The target was bacterial thioredoxin: MATIDVTDSTFEATVLKSDKPVLVDFWADWCGPCKQLSPVVEELSDKYEGQMVFAKIDTNANTATPMNYQVMALPTLLVFKDGQVVNQITGATTKAKLVQAIEGSL

The starting nanobody, numbered sequentially along its chain, was: QVQLVETGGGLVQAGGSLRLSCAASGRTISDAFIAWFRQAPGTEREFVALIKGDGSTYYADSVKGRFVISRDNDKNMAYLQMNSLKSEDTAIYYCGAGEYDEENESYRLFASFYWGQGTQVTVSS

However plausible, the structures and binding effects described here were all computed rather than measured.

The first trial put proline in place of Leu50, in the binder's CDR2, and the variant was predicted to bind less strongly than its parent, the starting design. The leucine had rested against the target's Trp30, whereas the variant could not be placed reliably on the target. Proline may have distorted the local backbone, and the edit was dropped.

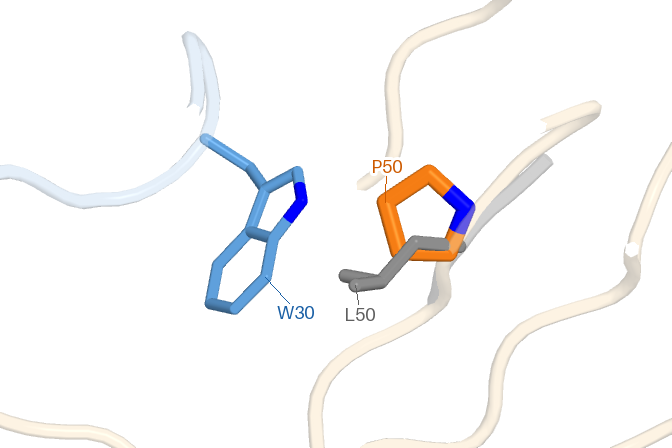
Proline in place of Leu50, overlaid on the parent's pose near target Trp30, with the old side chain gray, the new one orange and target residues blue. Throughout, dashed lines are the polar contacts of just the one model drawn; some don't hold up in repeat predictions, and the text doesn't count them.

Where CDR3 received proline in place of Ala111 and tryptophan in place of Tyr114, predicted affinity climbed. Position 111 only grazed the target's Met72 with either residue. Tyr114 had lain against the target's Met67, but the larger indole also reached Thr59, Thr63, Pro66 and Met72, and hydrogen-bonded to the backbone of Val71. The binder's Arg45 and Phe113 gained packing against target Thr63 and Trp30, respectively. This trial could not apportion credit, and both edits entered the new parent.

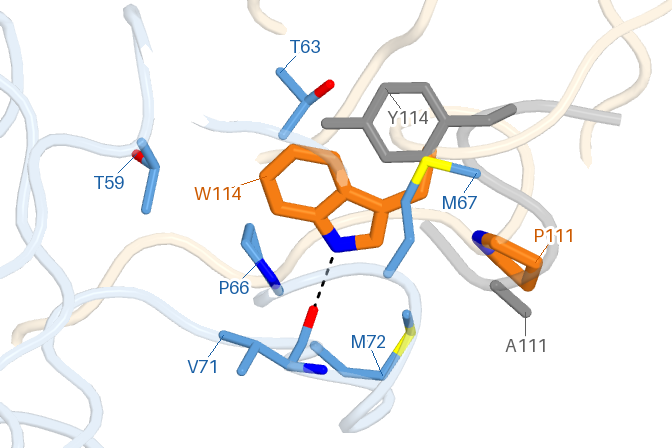
Tryptophan in place of Tyr114 and proline in place of Ala111, with the parent overlaid on the new pose, near target Thr59, Thr63, Pro66, Met67, Val71 and Met72.

With tyrosine back in place of Trp114, the modelled interface was plausibly less stable. Position 114 again touched only the target's Met67, and the binder's Phe113 came away from target Trp30. Since Pro111 remained, this trial isolated a benefit of the tryptophan, probably its broad packing and hydrogen bond. Trp114 was kept.

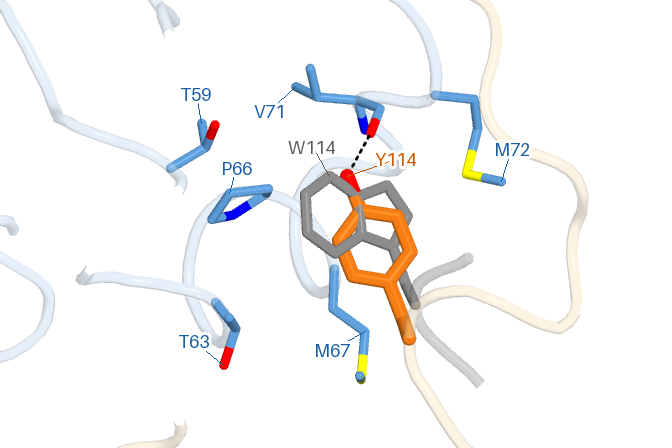
Tyrosine in place of Trp114, near target Thr59, Thr63, Pro66, Met67, Val71 and Met72.

A CDR3 variant with histidine in place of Tyr100 and phenylalanine in place of Leu109 seemed, in the predictions, to bind about as strongly as the parent. Position 100 gave up a marginal contact with the target's Pro33. Phe109 kept the leucine's packing and backbone hydrogen bond with target Met72 and added Trp30, Val71 and Leu74, but the binder's Phe113 lost its own contact with that tryptophan. Gains and losses may have cancelled, and neither edit was retained.

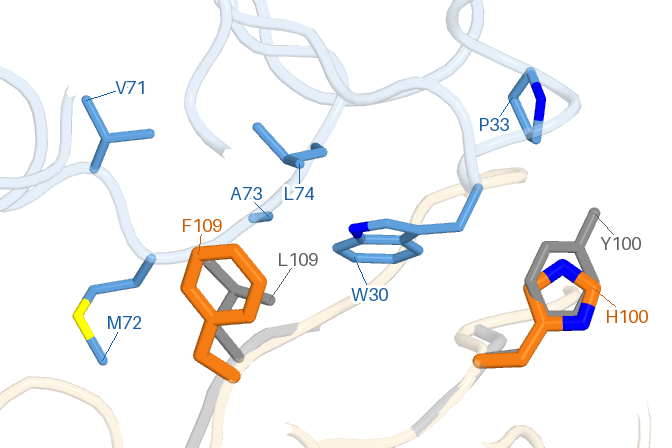
Phenylalanine in place of Leu109 and histidine in place of Tyr100, near target Trp30, Pro33 and Val71 to Leu74.

Where CDR3 carried glycine in place of Asn104 and arginine in place of Tyr107, computed affinity fell sharply. In the parent, these positions had made main-chain hydrogen bonds with the target's Ala92 and Leu74, respectively, and the tyrosine had covered target Trp30, Cys31 and Pro33. The variant had no dependable bound structure. A looser loop or a charge on a nonpolar patch could have been responsible, and both edits were discarded.

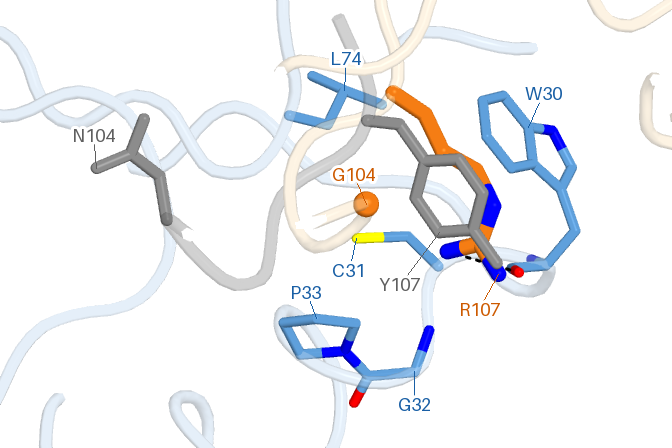
Arginine in place of Tyr107 and glycine in place of Asn104, near target Trp30 to Pro33 and Leu74.

With lysine in place of Arg108 in CDR3, the modelled interface was plausibly more stable. The arginine had brushed the target's Met72, and the lysine, also positive, only brushed Met72 and Ala73. In the binder's framework, Glu44 gained packing against target Ala61, and Arg45 formed hydrogen bonds to the target backbone at Thr59 and Asn60. Meanwhile the binder's Tyr107 left target Pro33. The lysine's own contacts did not explain the gain, but it was carried forward.

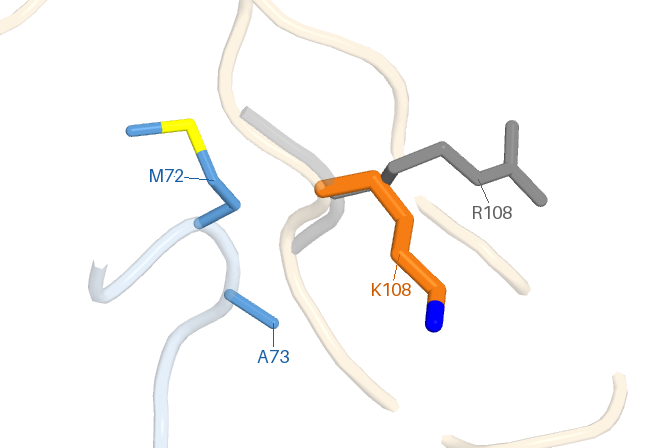
Lysine in place of Arg108, near target Met72 and Ala73.

The next trial put leucine in place of both Glu105 and Tyr107 in CDR3, and the variant was expected to bind less strongly than the parent. Leu105 preserved the contacts with the target's Ala92, while Leu107 kept those with target Trp30, Cys31 and Leu74 and added Pro33. However, the newly gained framework contacts of Glu44 and Arg45 disappeared. Neither leucine could be blamed separately, and the parent stood.

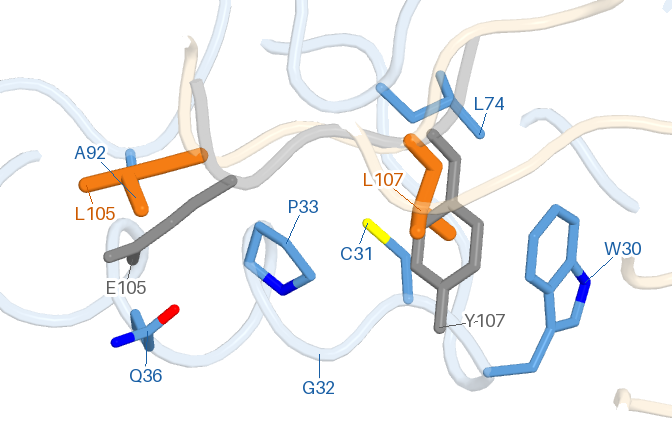
Leucine in place of both Tyr107 and Glu105, near target Trp30 to Pro33, Gln36, Leu74 and Ala92.

Where isoleucine stood in place of the binder's Pro111, predicted affinity slipped. Both residues merely skimmed the target's Met72. Framework residues Phe37 and Phe47 gained contacts with target Thr63 and Asn60, but the binder's Arg45 lost its hydrogen bonds, and its Glu44 left target Ala61 and lay near the like-charged Asp8. Proline, which was retained, may have helped by restricting the shape of CDR3.

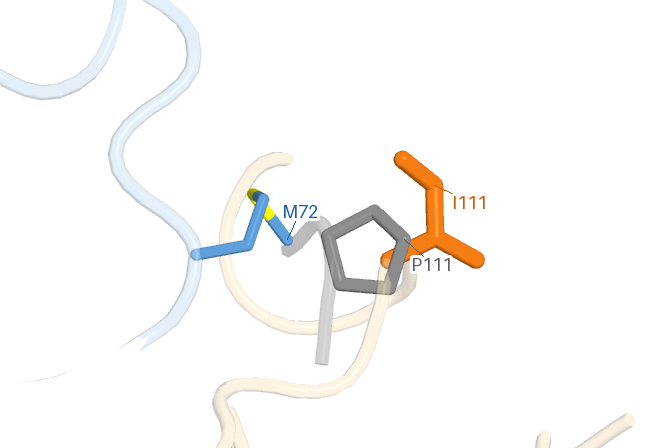
Isoleucine in place of Pro111, near target Met72.

With phenylalanine in place of Leu50 in CDR2, the computed interface was plausibly less stable. The ring met the target's Trp30 as leucine had, and the binder's Tyr107 regained target Pro33, so the contacts did not account for the decline. Leucine stayed, having fared better than both proline and phenylalanine, perhaps because its size and flexibility suited the space.

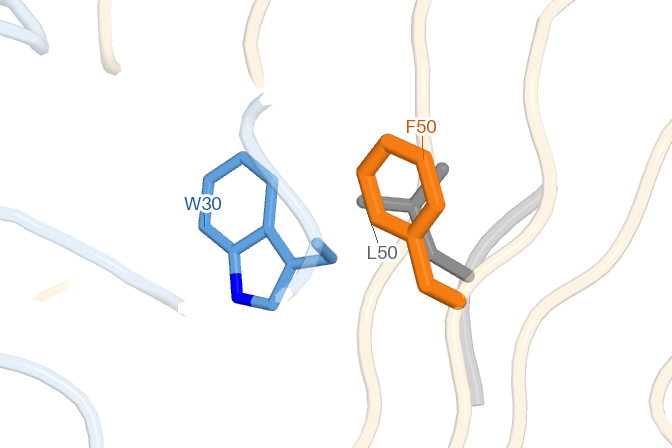
Phenylalanine in place of Leu50, near target Trp30.

A variant with only arginine in place of the binder's Tyr107 seemed, as modelled, to bind less strongly than the parent. Arginine maintained the main-chain hydrogen bond with the target's Leu74 and still leaned on Trp30, but no longer reached Cys31. A charged side chain was probably a poorer cover for this nonpolar patch, and the tyrosine remained.

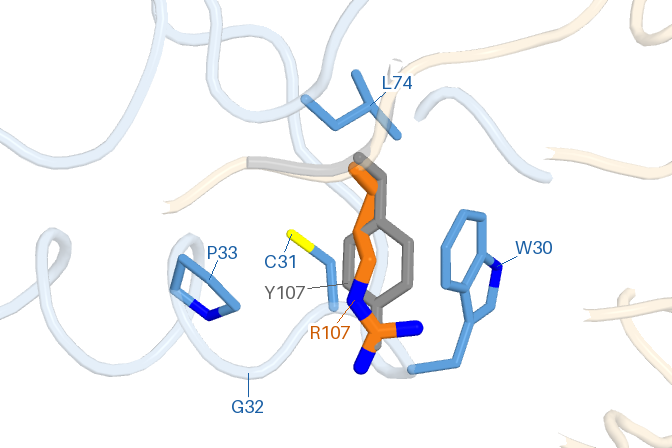
Arginine in place of Tyr107, near target Trp30 to Pro33 and Leu74.

Where CDR3 had valine in place of Phe113, expected affinity dropped steeply. The phenyl ring had lain against the target's Trp30, whereas the shorter valine made no lasting contact. The binder's Trp114 also lost target Thr59 and Thr63, and its Arg45 lost Thr63, which its Trp115 now touched. Phe113 was kept, and probably served both to cover Trp30 and to position its neighbour.

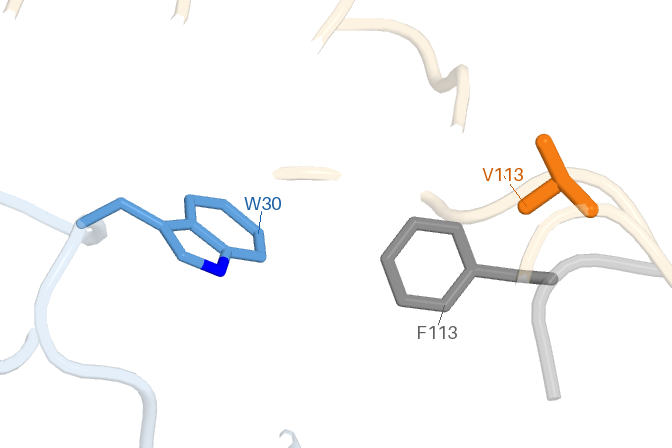
Valine in place of Phe113, near target Trp30.

With serine in place of the binder's Tyr107 and phenylalanine in place of its Leu109, the predicted interface was plausibly less stable. The small serine lost the target's Cys31, while Phe109 exchanged target Ala73 for Trp30 and Val71. Both kept their backbone hydrogen bonds. In the framework, Arg45 bonded to target Thr63 instead of Thr59 and Asn60, and Glu44 approached target Asp8. The earlier neutral outcome involving Phe109 cast suspicion on the serine without isolating it, and the pair was set aside.

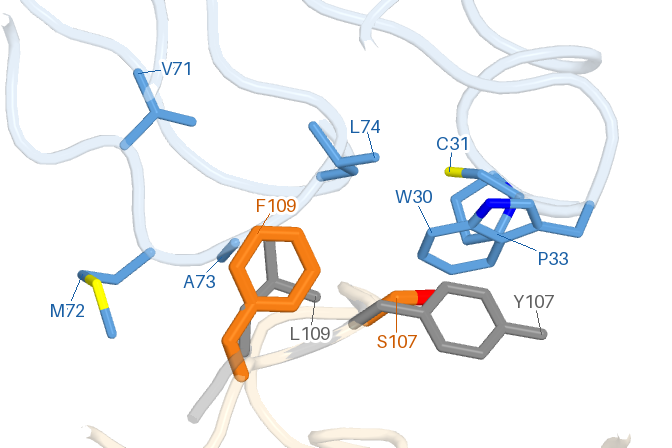
Phenylalanine in place of Leu109 and serine in place of Tyr107, near target Trp30, Cys31, Pro33 and Val71 to Leu74.

A CDR3 variant with valine in place of both Ser106 and Trp114 was predicted to bind far less strongly than the parent. Val106 settled against the target's Ala73 and Gly91, where serine had made only glancing contacts. Val114, however, kept none of the indole's packing or its hydrogen bond, and the binder's Arg45 lost its hydrogen bonds too. Given the earlier result with tyrosine, removal of the tryptophan was the likelier cause. The variant was discarded.

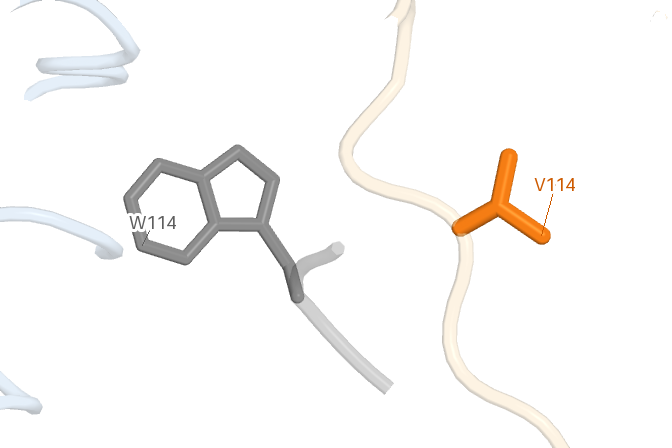
Valine in place of Trp114, with the parent overlaid on the new pose and no target residue near enough to be drawn.

Where methionine stood in place of the binder's Tyr107, computed affinity was preserved. Methionine retained the contacts with target Trp30, Cys31 and Leu74 and added Pro33, although the binder's Arg45 and Asn104 lost their hydrogen bonds to the target. A pliable nonpolar chain could apparently substitute for the ring, but without a clear gain the parent was unchanged.

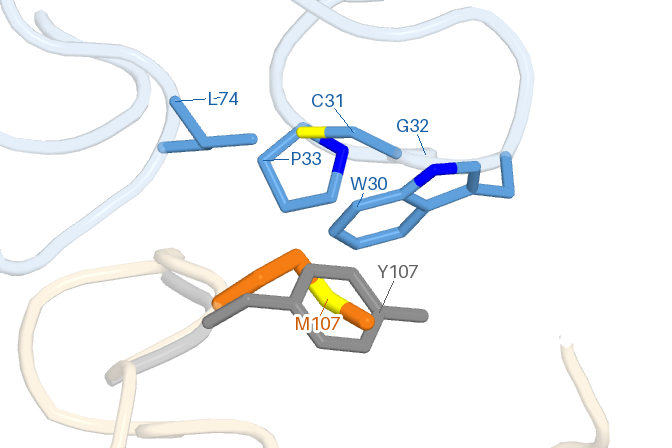
Methionine in place of Tyr107, near target Trp30 to Pro33 and Leu74.

With valine in place of the binder's Ser106 as the sole edit, the modelled interface was plausibly more stable. Serine had only grazed the target's Leu74, Pro75 and Gly91, whereas valine packed against Gly91, and the binder's Glu105 gained target Pro33. The branched, nonpolar side chain may have filled space and favored an extended backbone. Val106 joined the parent, and its benefit further implicated Val114 in the earlier double edit.

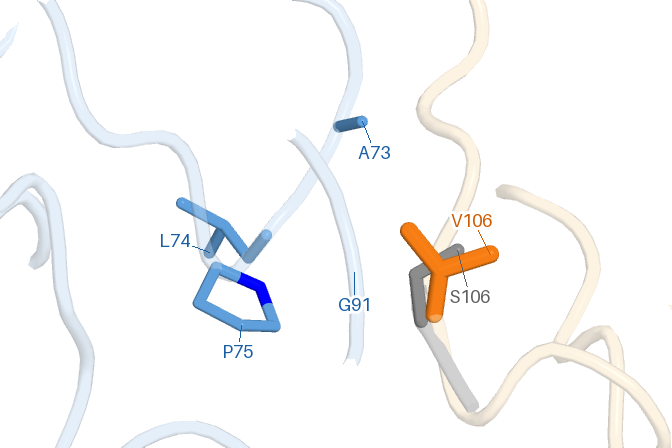
Valine in place of Ser106, near target Ala73, Leu74, Pro75 and Gly91.

A variant with proline in place of Tyr58 in CDR2 seemed, as computed, to bind about as strongly as the parent. The tyrosine had rested on the target's Asp29 and Trp30 and hydrogen-bonded to the Asp29 backbone. Proline made no persistent contact, while the binder's Arg45 gained packing against target Asn60. The contacts did not readily explain this tolerance, and the edit was not adopted.

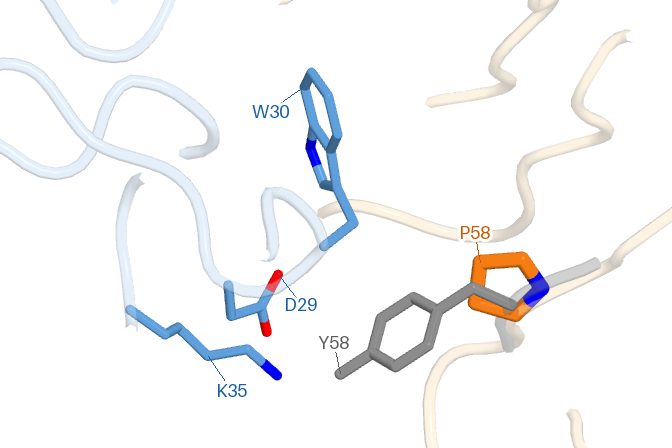
Proline in place of Tyr58, near target Asp29, Trp30 and Lys35.

Where the binder carried tryptophan in place of Tyr107, predicted affinity fell greatly. The new residue contacted the same target residues, Trp30, Cys31 and Leu74. Elsewhere, the binder's Phe47 and Lys52 gained hydrogen bonds, but its Arg45 lost the bond to target Asn60, its Glu105 left target Pro33, and its Glu44 neared target Asp8. The bulkier ring may have shifted the whole binder, and tyrosine was retained.

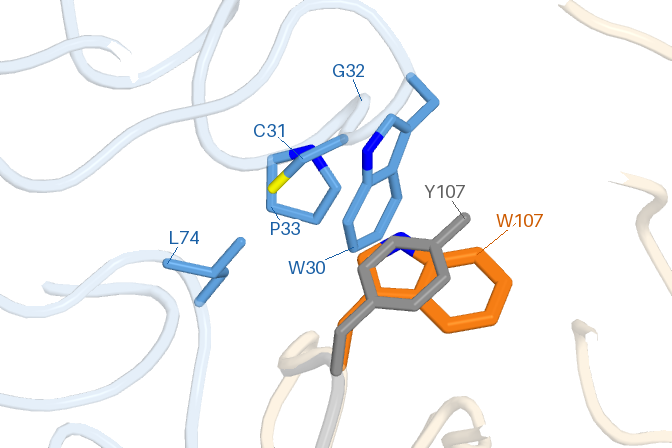
Tryptophan in place of Tyr107, near target Trp30 to Pro33 and Leu74.

With phenylalanine in place of Tyr58 in CDR2 and asparagine in place of Tyr100 in CDR3, the modelled interface was plausibly much less stable. Lacking the hydroxyl, Phe58 kept the target's Trp30 but lost Asp29, while Asn100 gave up packing against target Pro33. The binder's Glu44 again approached target Asp8, and its Arg45 lost the bond to target Asn60. Because proline had been tolerated at position 58, the asparagine was the likelier cause, though it was not tested alone. Neither edit was kept.

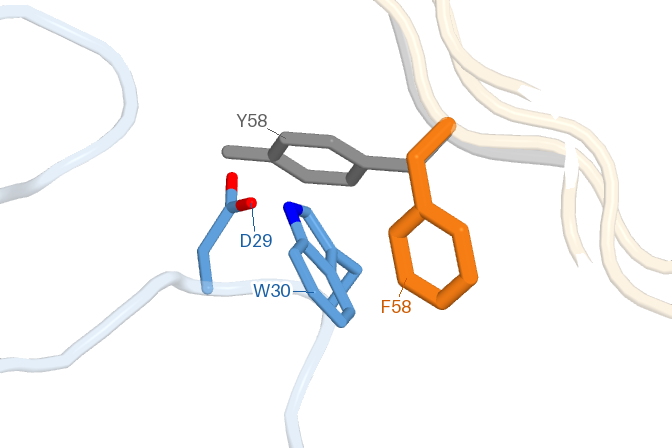
Phenylalanine in place of Tyr58, with the parent overlaid on the new pose, near target Asp29 and Trp30.

The best design carried Val106, Lys108, Pro111 and Trp114, and was predicted to bind far more strongly than the starting nanobody: QVQLVETGGGLVQAGGSLRLSCAASGRTISDAFIAWFRQAPGTEREFVALIKGDGSTYYADSVKGRFVISRDNDKNMAYLQMNSLKSEDTAIYYCGAGEYDEENEVYKLFPSFWWGQGTQVTVSS

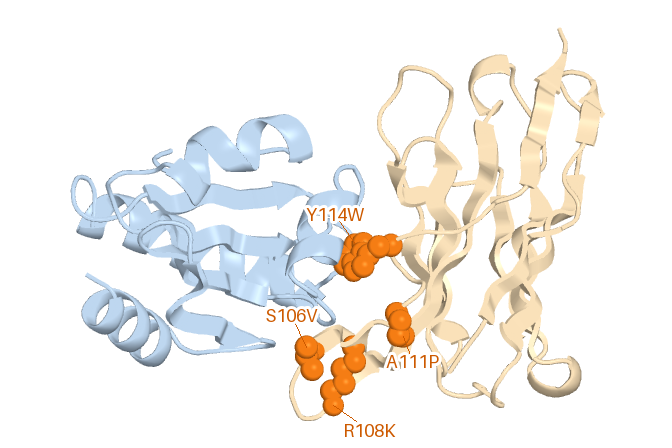
The final complex, with the target pale blue, the binder pale orange and the side chains that differ from the start as orange spheres.

Overall, the predictions favored a binder whose CDR3 backbone paired with target Ala92 through positions 104 and 105, Leu74 through 107 and Met72 through 109, while its Phe47, Leu50, Tyr107 and Phe113 surrounded target Trp30. They preferred tryptophan at 114 to span the target surface from Thr59 to Val71, phenylalanine over valine at 113, leucine at 50, and valine over serine at 106. Position 107 was best served by tyrosine or methionine. Lys108 and Pro111 helped despite little direct contact, perhaps by influencing how the framework met the target.

The predictions disfavored smaller side chains at 113 and 114, arginine or tryptophan at 107, and proline or phenylalanine at 50. Paired edits also suggested caution with Asn100, Gly104 and Ser107. Poses that brought the binder's Glu44 near target Asp8 and broke the hydrogen bond from its Arg45 to target Asn60 repeatedly accompanied weaker predicted binding.